# Side-chain replacements in a minibinder against phage P2 GpU

A tryptophan, with its broad double ring, sits between an alanine and a glutamate on a β-strand of phage P2 GpU. This protein was the target for a 93-residue minibinder, and a script made each variant by replacing residues in the best design so far. All structures and outcomes here came from comparing computed models of the complex, and none was measured.

Target sequence: MAIGNWGTDVVFSVSDQRVLTFSDMNHTVGSSWAMHSRMGLKDQTEYLRPNLQKLTFTITLDCNYGVRPRAILDMLARHAERGDVYAFVVGGKRVGRYRWRITDLSEAWEVVYNRGELARAKVNVTMEEYI

Starting binder sequence: SEFDYGLSKEQTKALVKALLVLLEQGYVAFQKIKKNEKGVYVKYITDKNGKKVEKVEFPSLDELLAFNDGFFDILEKGYSKEEIEEKLKELNQ

Computed backbone of the complex, before any changes:
């Protein structure tokens, strides 16, 4: 059962039968402030603007569960290179008010060799709000 | 040759070295597909101790993805460590 998506091509699940799970999701919301120094007193601050929101998470791709990790990584990498923008949905609800783009994608392939090769990819994804 | 995945000689050497790390240590990791400031993709090959044993660059995403494909295709063919060592010797000539 899918619990979220980013566009139609990227679908997430938390099922034990699924290897397309995401974890360590961090949603960053903040603002920019100016700092004004004063002689002999604490600094004063001035609100400037809200920041574009950021979203980070990790996807684990494991070939033992019928997932094709290379194909998924290739697809994510091409979305990132093209600058594709989609809404991010979790539990049927949009994350934030706007769409999201991948701004950083890193992979770590872990291959353990012992008669039966284990190939697992951990993909760290950073997305930024697109308005 | 049988290791022809459209990669440069330096990229092919890095691929072969990654295979040797796996066959010697039972573990290898690849890091990053982020473009650097010069528009080049960089991948690091890391051993089981976290040591970056190789750095390899890819001018295009296609070459970076071909590296991944070549690594796993060759691994699936079941070459011995000695066969892979011989290939590295050939590439160093």
């Amino acid at each position: 059962m899918a619990i979220g998506n980013w566009g139609t091509d990227v679908v997430f699940s938390v099922s034990d039968q699924r290897v397309l799970t995401f974890s360590d999701m961090n949603h960053t919301v903040g603002s920019s402030w100016a700092m004004h120094s004063r002689m002999g007193l604490k600094d004063q601050t001035e609100y400037l603007r809200p920041n574009l929101q950021k979203l980070t998470f990790t996807i684990t791709l494991d070939c033992n569960y019928g997932v094709r990790p290379r194909a998924i990584l290739d697809m994510l990498a091409r979305h990132a290179e093209r600058g594709d923008v989609y809404a991010f949905v979790v539990g049927g609800k949009r994350v934030g008010r706007y769409r999201w783009r991948i701004t950083d994608l890193s992979e770590a392939w872990e291959v353990v060799y012992n008669r039966g090769e284990l190939a697992r990819a951990k993909v760290n994804v950073t997305m930024e709000e697109y308005i | 040759s049988e290791f022809d995945y459209g990669l440069s000689k330096e990229q092919t050497k890095a691929l072969v070295k990654a295979l040797l790390v796996l066959l010697e240590q039972g573990y290898v990791a690849f890091q990053k597909i982020k473009k650097n400031e010069k528009g080049v993709y960089v991948k690091y090959i890391t051993d089981k101790n976290g040591k970056k044993v190789e750095k390899v660059e890819f001018p295009s995403l296609d070459e970076l993805l071909a590296f991944n494909d070549g690594f796993f295709d060759i691994l699936e063919k079941g070459y011995s460590k000695e066969e892979i060592e011989e290939k590295l010797k050939e590439l160093n000539q």

The starting binder could not be placed reliably on the target, so its residues had no known partners.

## Variant 1: A29→S/N68→E

A hydroxyl was added at position 29 in the binder's first strand, and a negative charge at position 68 in its second helix. The pair scored below the start and was dropped. No dependable complex emerged to explain why.

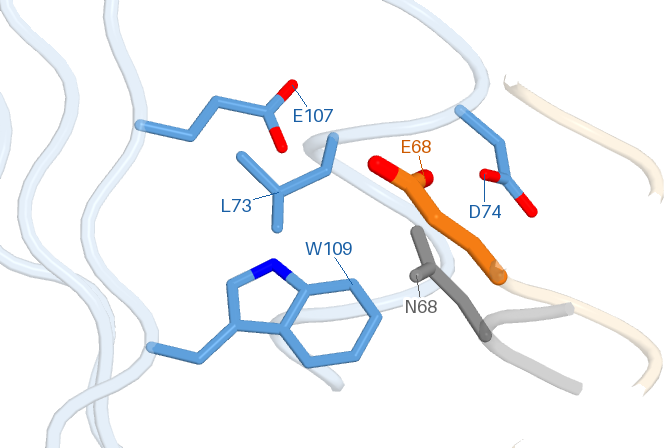
Binder N68→E with target L73, D74, E107 and W109, showing the old side chain in gray, the new one in orange and target residues in blue. Throughout, dashed lines are the polar contacts of just the one model drawn; the text follows the consensus of the predictions, so the two can differ.

## Variant 2: F30→I/Q31→Y/D73→E

The binder's first strand traded an aromatic ring at position 30 for one at 31, while an acid in the second helix grew longer. The predicted effect was negative. Placement remained uncertain, and the three replacements could not be judged separately.

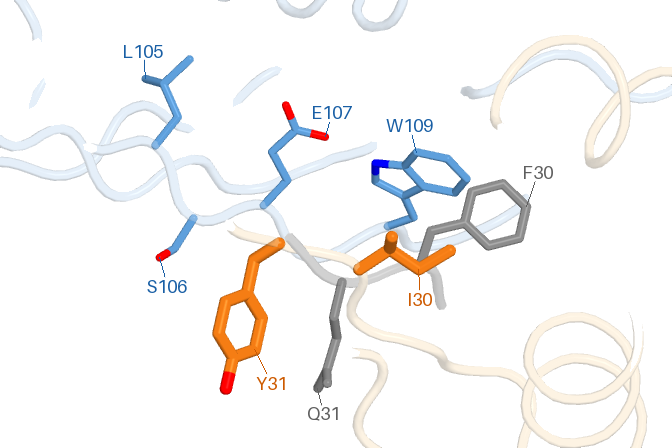
Binder F30→I/Q31→Y with target L105, S106, E107 and W109.

## Variant 3: L23→M/F72→N

A flexible methionine entered the binder's first helix, and a small amide replaced a phenyl ring in its second. This variant underperformed the start in silico. Losing nonpolar surface may have mattered, but there were no trustworthy contacts to check.

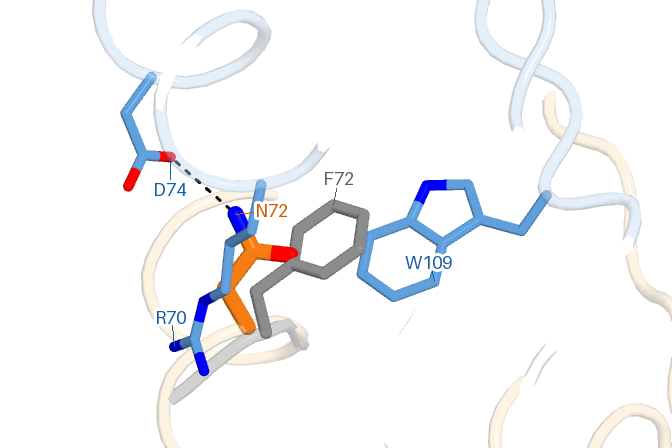
Binder F72→N with target R70, D74 and W109, the old binder superimposed on the new pose.

## Variant 4: G26→F/L61→K

A loop glycine of the binder became a bulky aromatic residue, and a leucine in the second helix became positively charged. Together they were predicted to diminish binding. The model again failed to settle on an arrangement, leaving the cause open.

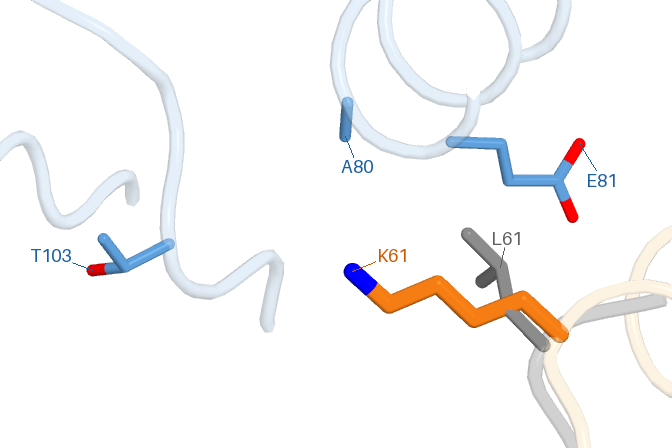
Binder L61→K with target A80, E81 and T103, the old binder superimposed on the new pose.

## Variant 5: Y27→A/D62→W

The binder lost an aromatic side chain from its first strand and gained one in its second helix, in place of an acid. The predicted effect was neutral. Docking was still unresolved, and the starting design stayed in place.

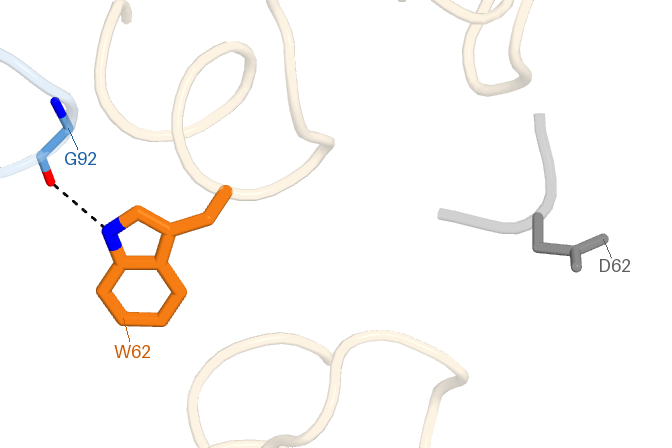
Binder D62→W with target G92, the old binder superimposed on the new pose.

## Variant 6: D62→S/N68→E

These replacements moved a negative charge along the binder's second helix, from position 62 to 68. The variant scored below the start, with no reliable interface. As in variant 1, E68 came with another change, so its own effect was unknown.

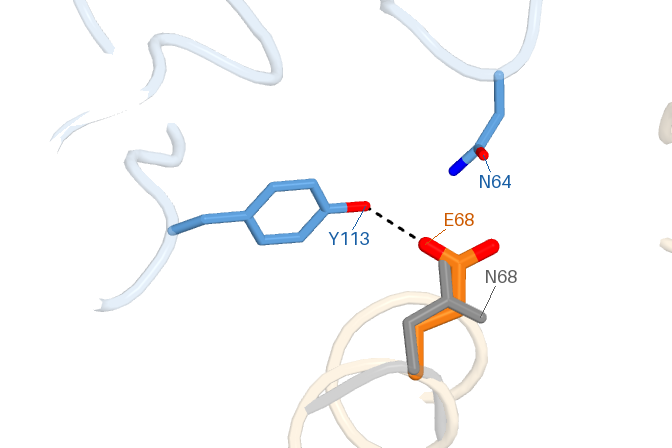
Binder N68→E with target N64 and Y113, the old binder superimposed on the new pose.

## Variant 7: A29→W/F30→H

Two neighbors in the binder's first strand changed, one becoming much larger and the other more polar. The pair was predicted to boost binding, and this variant became the best design so far.

The binder now had a credible position. Its W29 lay against target W109, while its H30 grazed target S106, E107 and A108. Contact between the two tryptophans may have helped to seat the strand, although neither replacement was tested alone.

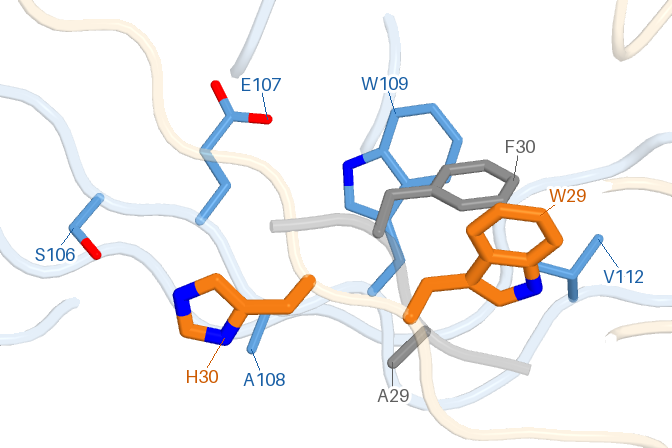
Binder A29→W/F30→H with target S106, E107, A108, W109 and V112.

## Variant 8: W29→I/I33→W/F72→K

Binder W29 had rested on target W109, and binder I33 on target A77. Binder F72 had sat among target R70, W109, G116 and L118. Replacing all three had a strongly negative predicted effect.

The complex was no longer well defined. Lysine probably suited the largely nonpolar patch poorly, especially beside the positive target R70, but either strand replacement could also have contributed.

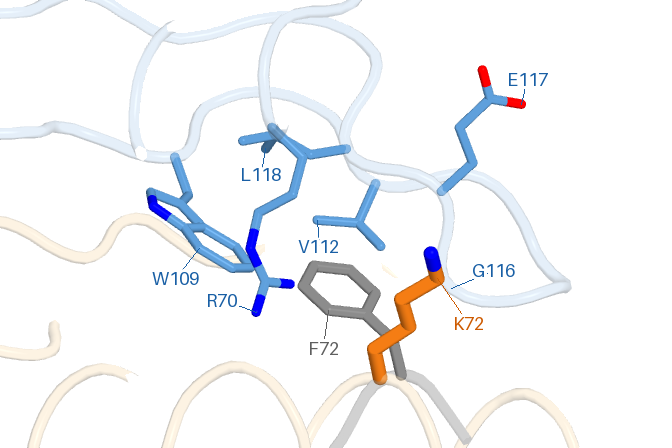
Binder F72→K with target R70, W109, V112, G116, E117 and L118.

## Variant 9: W29→S/F72→L

Binder W29 and F72 had both touched target W109, and the phenylalanine had also reached target R70, G116 and L118. Shrinking both was predicted to be harmless but brought no gain, so variant 7 was retained.

Binder S29 formed a main-chain hydrogen bond with target W109, and binder H30 settled against target A108. Binder L72 kept the old partners except target L118, while binder F71 lost touch with target W109. Gains along the strand may have offset losses along the helix.

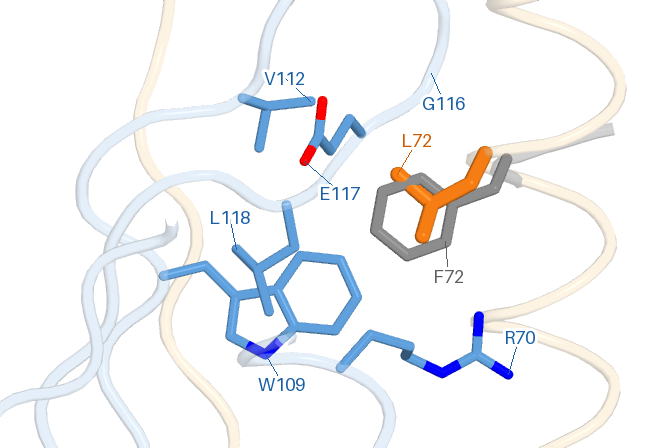
Binder F72→L with target R70, W109, V112, G116, E117 and L118.

## Variant 10: K34→L/F72→A

Binder K34 had only brushed target D104, whereas binder F72 had covered the patch around target W109 and L118. The variant scored far below the best design so far.

Its placement became unreliable. A methyl group cannot fill the space of a ring, which made F72→A the likelier cause, though K34→L was not ruled out.

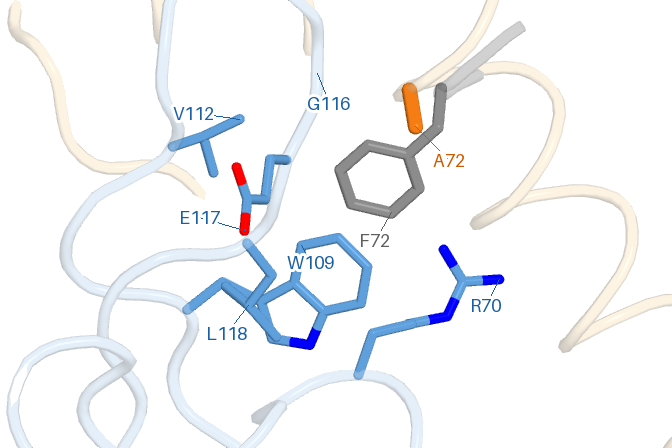
Binder F72→A with target R70, W109, V112, G116, E117 and L118.

## Variant 11: L61→F/N68→V

Binder L61 had leaned on A77, R78 and E81 in a target helix, and binder N68 on target W109. The replacements were predicted to be very harmful.

No convincing complex remained. Phenylalanine may have been too bulky against the target helix, and β-branched valine tends to be unfavorable within a helix such as the binder's.

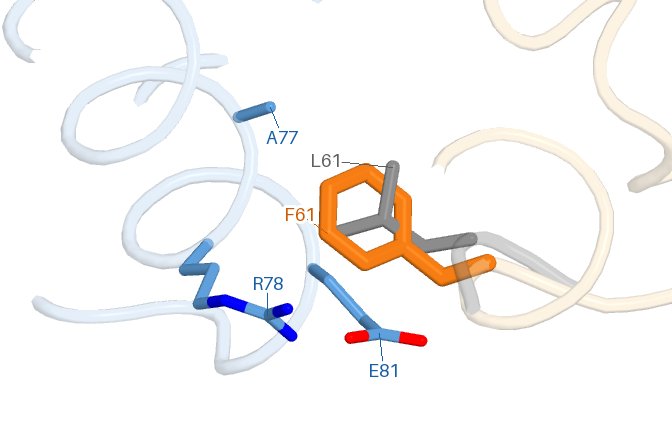
Binder L61→F with target A77, R78 and E81, the variant superimposed on the earlier pose.

## Variant 12: K43→M/L75→A

K43, in the binder's second strand, had made glancing contact with target W109, and binder L75 had met the target loop at G116. This variant underperformed in silico and was set aside.

Its docking was uncertain. Shortening the leucine may have loosened the helix from that loop, but the lost lysine could also have mattered.

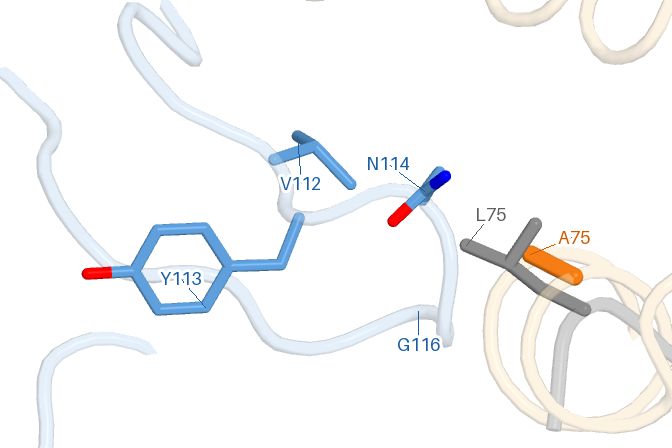
Binder L75→A with target V112, Y113, N114 and G116.

## Variant 13: W29→S

Binder W29, which had lain against target W109, was now replaced on its own. The predicted effect was positive, and the serine was carried forward.

Binder S29 still touched target W109 and added a hydrogen bond between their backbones. Binder H30 drew against target A108, and binder K32 formed a salt bridge with target D104. The smaller side chain plausibly let the strands pair more closely. Variant 9 differed from this one only by F72→L, so phenylalanine appeared preferable to leucine at binder position 72.

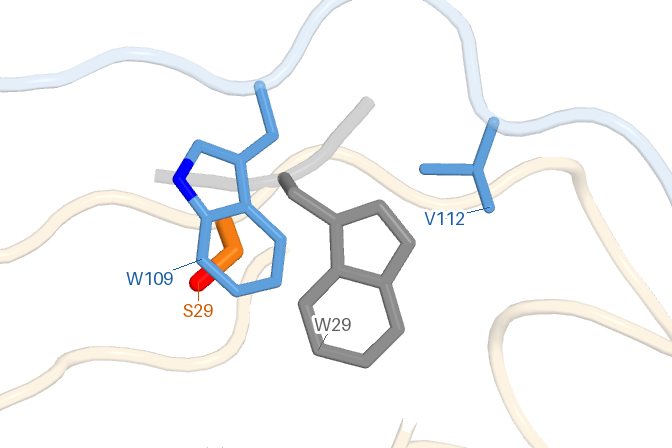
Binder W29→S with target W109 and V112.

## Variant 14: Q31→E/K34→L/D62→S

Binder Q31 had lain against target E107 and hydrogen-bonded to it, including through the backbone. Binder K34 had skimmed target T103 and D104, and binder D62 had formed a salt bridge with target R78. The combination was predicted to diminish binding sharply.

The model lost its defined interface. Repulsion between binder E31 and target E107 was one plausible cause, and removal of the salt bridge another. K34→L had again appeared in a large decline without being isolated.

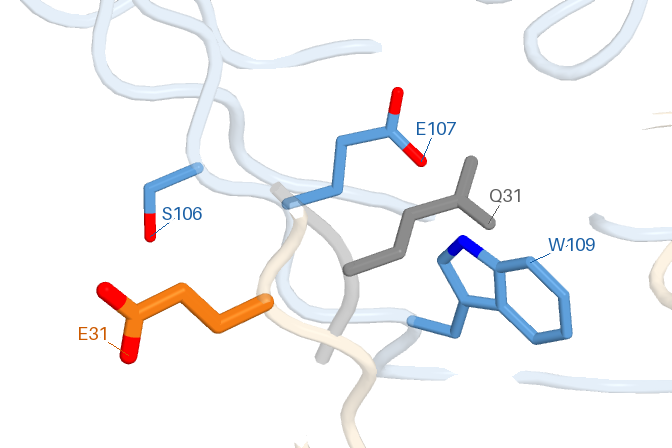
Binder Q31→E with target S106, E107 and W109.

## Variant 15: H30→F/K32→S/N68→E

Binder H30 had contacted target A108, binder K32 had paired with target D104, and binder N68 had touched target W109. The variant scored far above variant 13 and became the best design so far.

The binder shifted, and the strands paired in a new register. Binder S29 and Q31 gave up their backbone-to-backbone bonds with target W109 and E107, and binder F30 and S32, respectively, took them over. The restored F30 also nestled against target W109 and V111. In the binder's first helix, L22 reached target V111, and both L22 and L23 reached target Y113. Binder E68 touched target W109 but lay near the like charges of target D74 and E107.

Variant 1 had differed from this sequence only in retaining K32, yet had scored below the start. K32→S was therefore decisive in this background, perhaps because a small side chain allowed the new register.

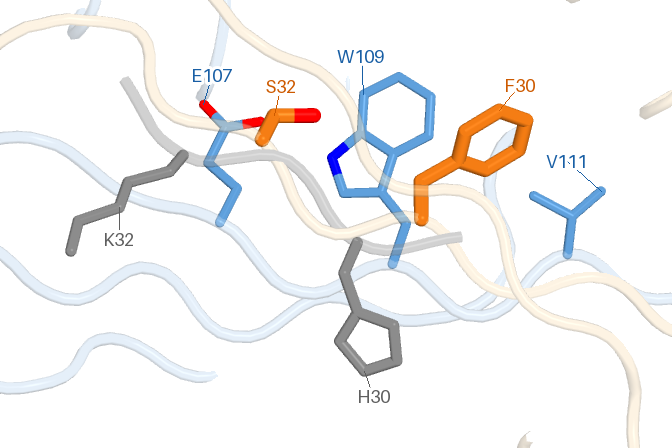
Binder H30→F/K32→S with target E107, W109 and V111, the old binder superimposed on the new pose.

## Variant 16: V28→R/L61→P

Binder V28 had met target V111 through both a backbone hydrogen bond and nonpolar contact, while binder L61 had rested on target A77 and E81. The predicted effect was strongly negative.

The binder could no longer be placed with confidence. Arginine brought charge to a nonpolar contact, and proline, lacking an amide hydrogen, may have disturbed the helix. Either might have been enough.

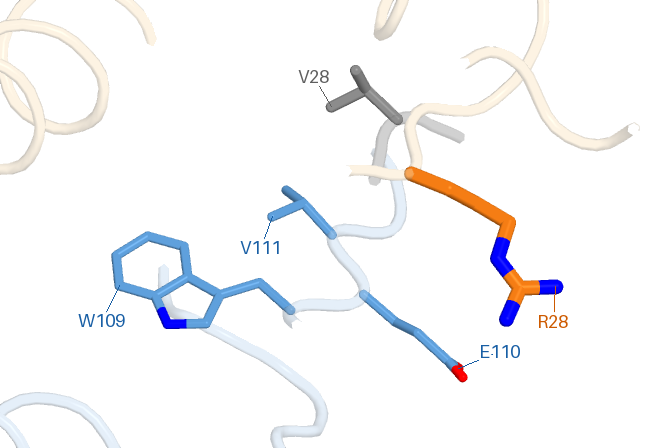
Binder V28→R with target W109, E110 and V111, the variant superimposed on the earlier pose.

## Variant 17: F71→I

F71, in the binder's second helix, had pressed against target V111. Isoleucine at this position scored far below the best design so far.

This single replacement left no reliable complex, so hydrophobicity alone did not suffice. Isoleucine probably lacked the reach and flat face of the ring, and its β-branching may have suited the helix less well.

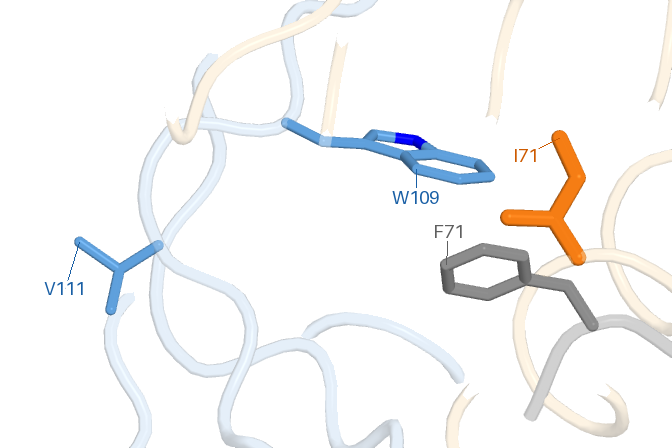
Binder F71→I with target W109 and V111.

## Variant 18: V28→L/L65→I

Binder V28 had paired with target V111, and binder L65 had only lightly touched target D74 and R78. These two conservative replacements were predicted to be very harmful.

The docking became uncertain, and the old contacts did little to explain so large a drop. One possibility was that β-branching had been removed from a strand, where it is favored, and added to a helix.

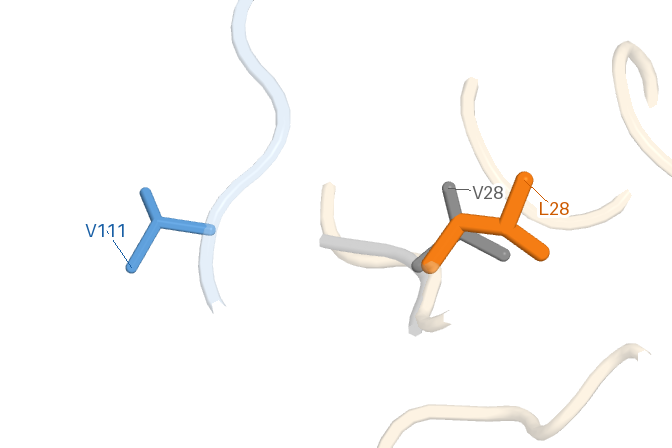
Binder V28→L with target V111.

## Variant 19: F30→V

Binder F30 had bonded to the backbone of target W109 and lain across both target W109 and V111. The valine variant underperformed by a wide margin in silico.

Binder V30 kept the hydrogen bond and the contact with target W109 but no longer reached target V111, and binder Q31 lost contact with target A108. Backbone pairing thus seemed insufficient without a side chain large enough to span the nonpolar surface.

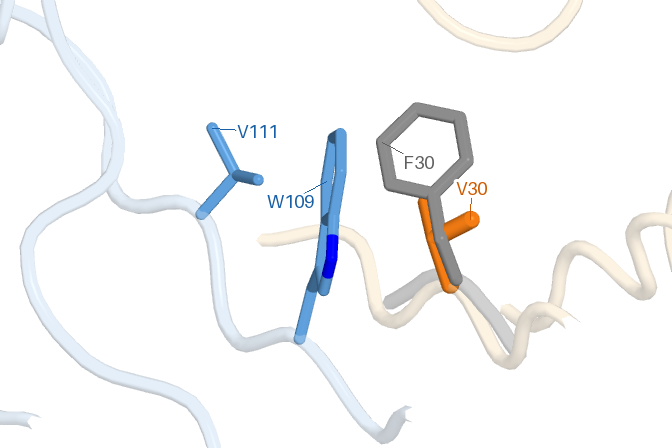
Binder F30→V with target W109 and V111.

## The resulting design

Variant 15 was the best overall and scored far above the start. Its net changes were A29→S/K32→S/N68→E, since position 30 had returned to phenylalanine.

Final binder sequence: SEFDYGLSKEQTKALVKALLVLLEQGYVSFQSIKKNEKGVYVKYITDKNGKKVEKVEFPSLDELLAFEDGFFDILEKGYSKEEIEEKLKELNQ

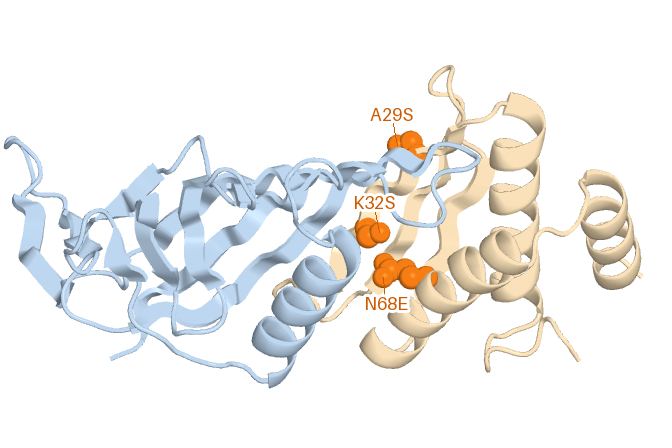
The whole final complex, with the target in pale blue, the binder in pale orange and the side chains of A29→S/K32→S/N68→E as orange spheres.

## What the target wanted from a binder

The predictions favored a binder strand running antiparallel to the target's, with backbone hydrogen bonds from binder G26, V28, F30 and S32 to target Y113, V111, W109 and E107, respectively. Binder K34 and K35 continued the pairing at target L105. Small side chains suited two binder positions: serine outperformed tryptophan at 29 and, in the final background, lysine at 32.

The models also favored aromatic cover for target W109 and V111, supplied by binder F30, F71 and F72. Aliphatic substitutes did worse at each, with large losses at 30 and 71. Binder leucines surrounded this core, with L22, L23 and L75 on target Y113, and L61 on target A77 and E81. Salt bridges joined binder K34, D62 and D69 to target E107, R78 and R70, respectively, though none was tested alone. Binder E68 sat near target acids and was never shown to help by itself.

The predictions argued against shrinking the three phenylalanines. Less firmly, because the replacements came in groups, they also argued against putting charge into the nonpolar contacts, placing proline in the second helix, or exchanging the binder's V28 or L61 for side chains of another shape.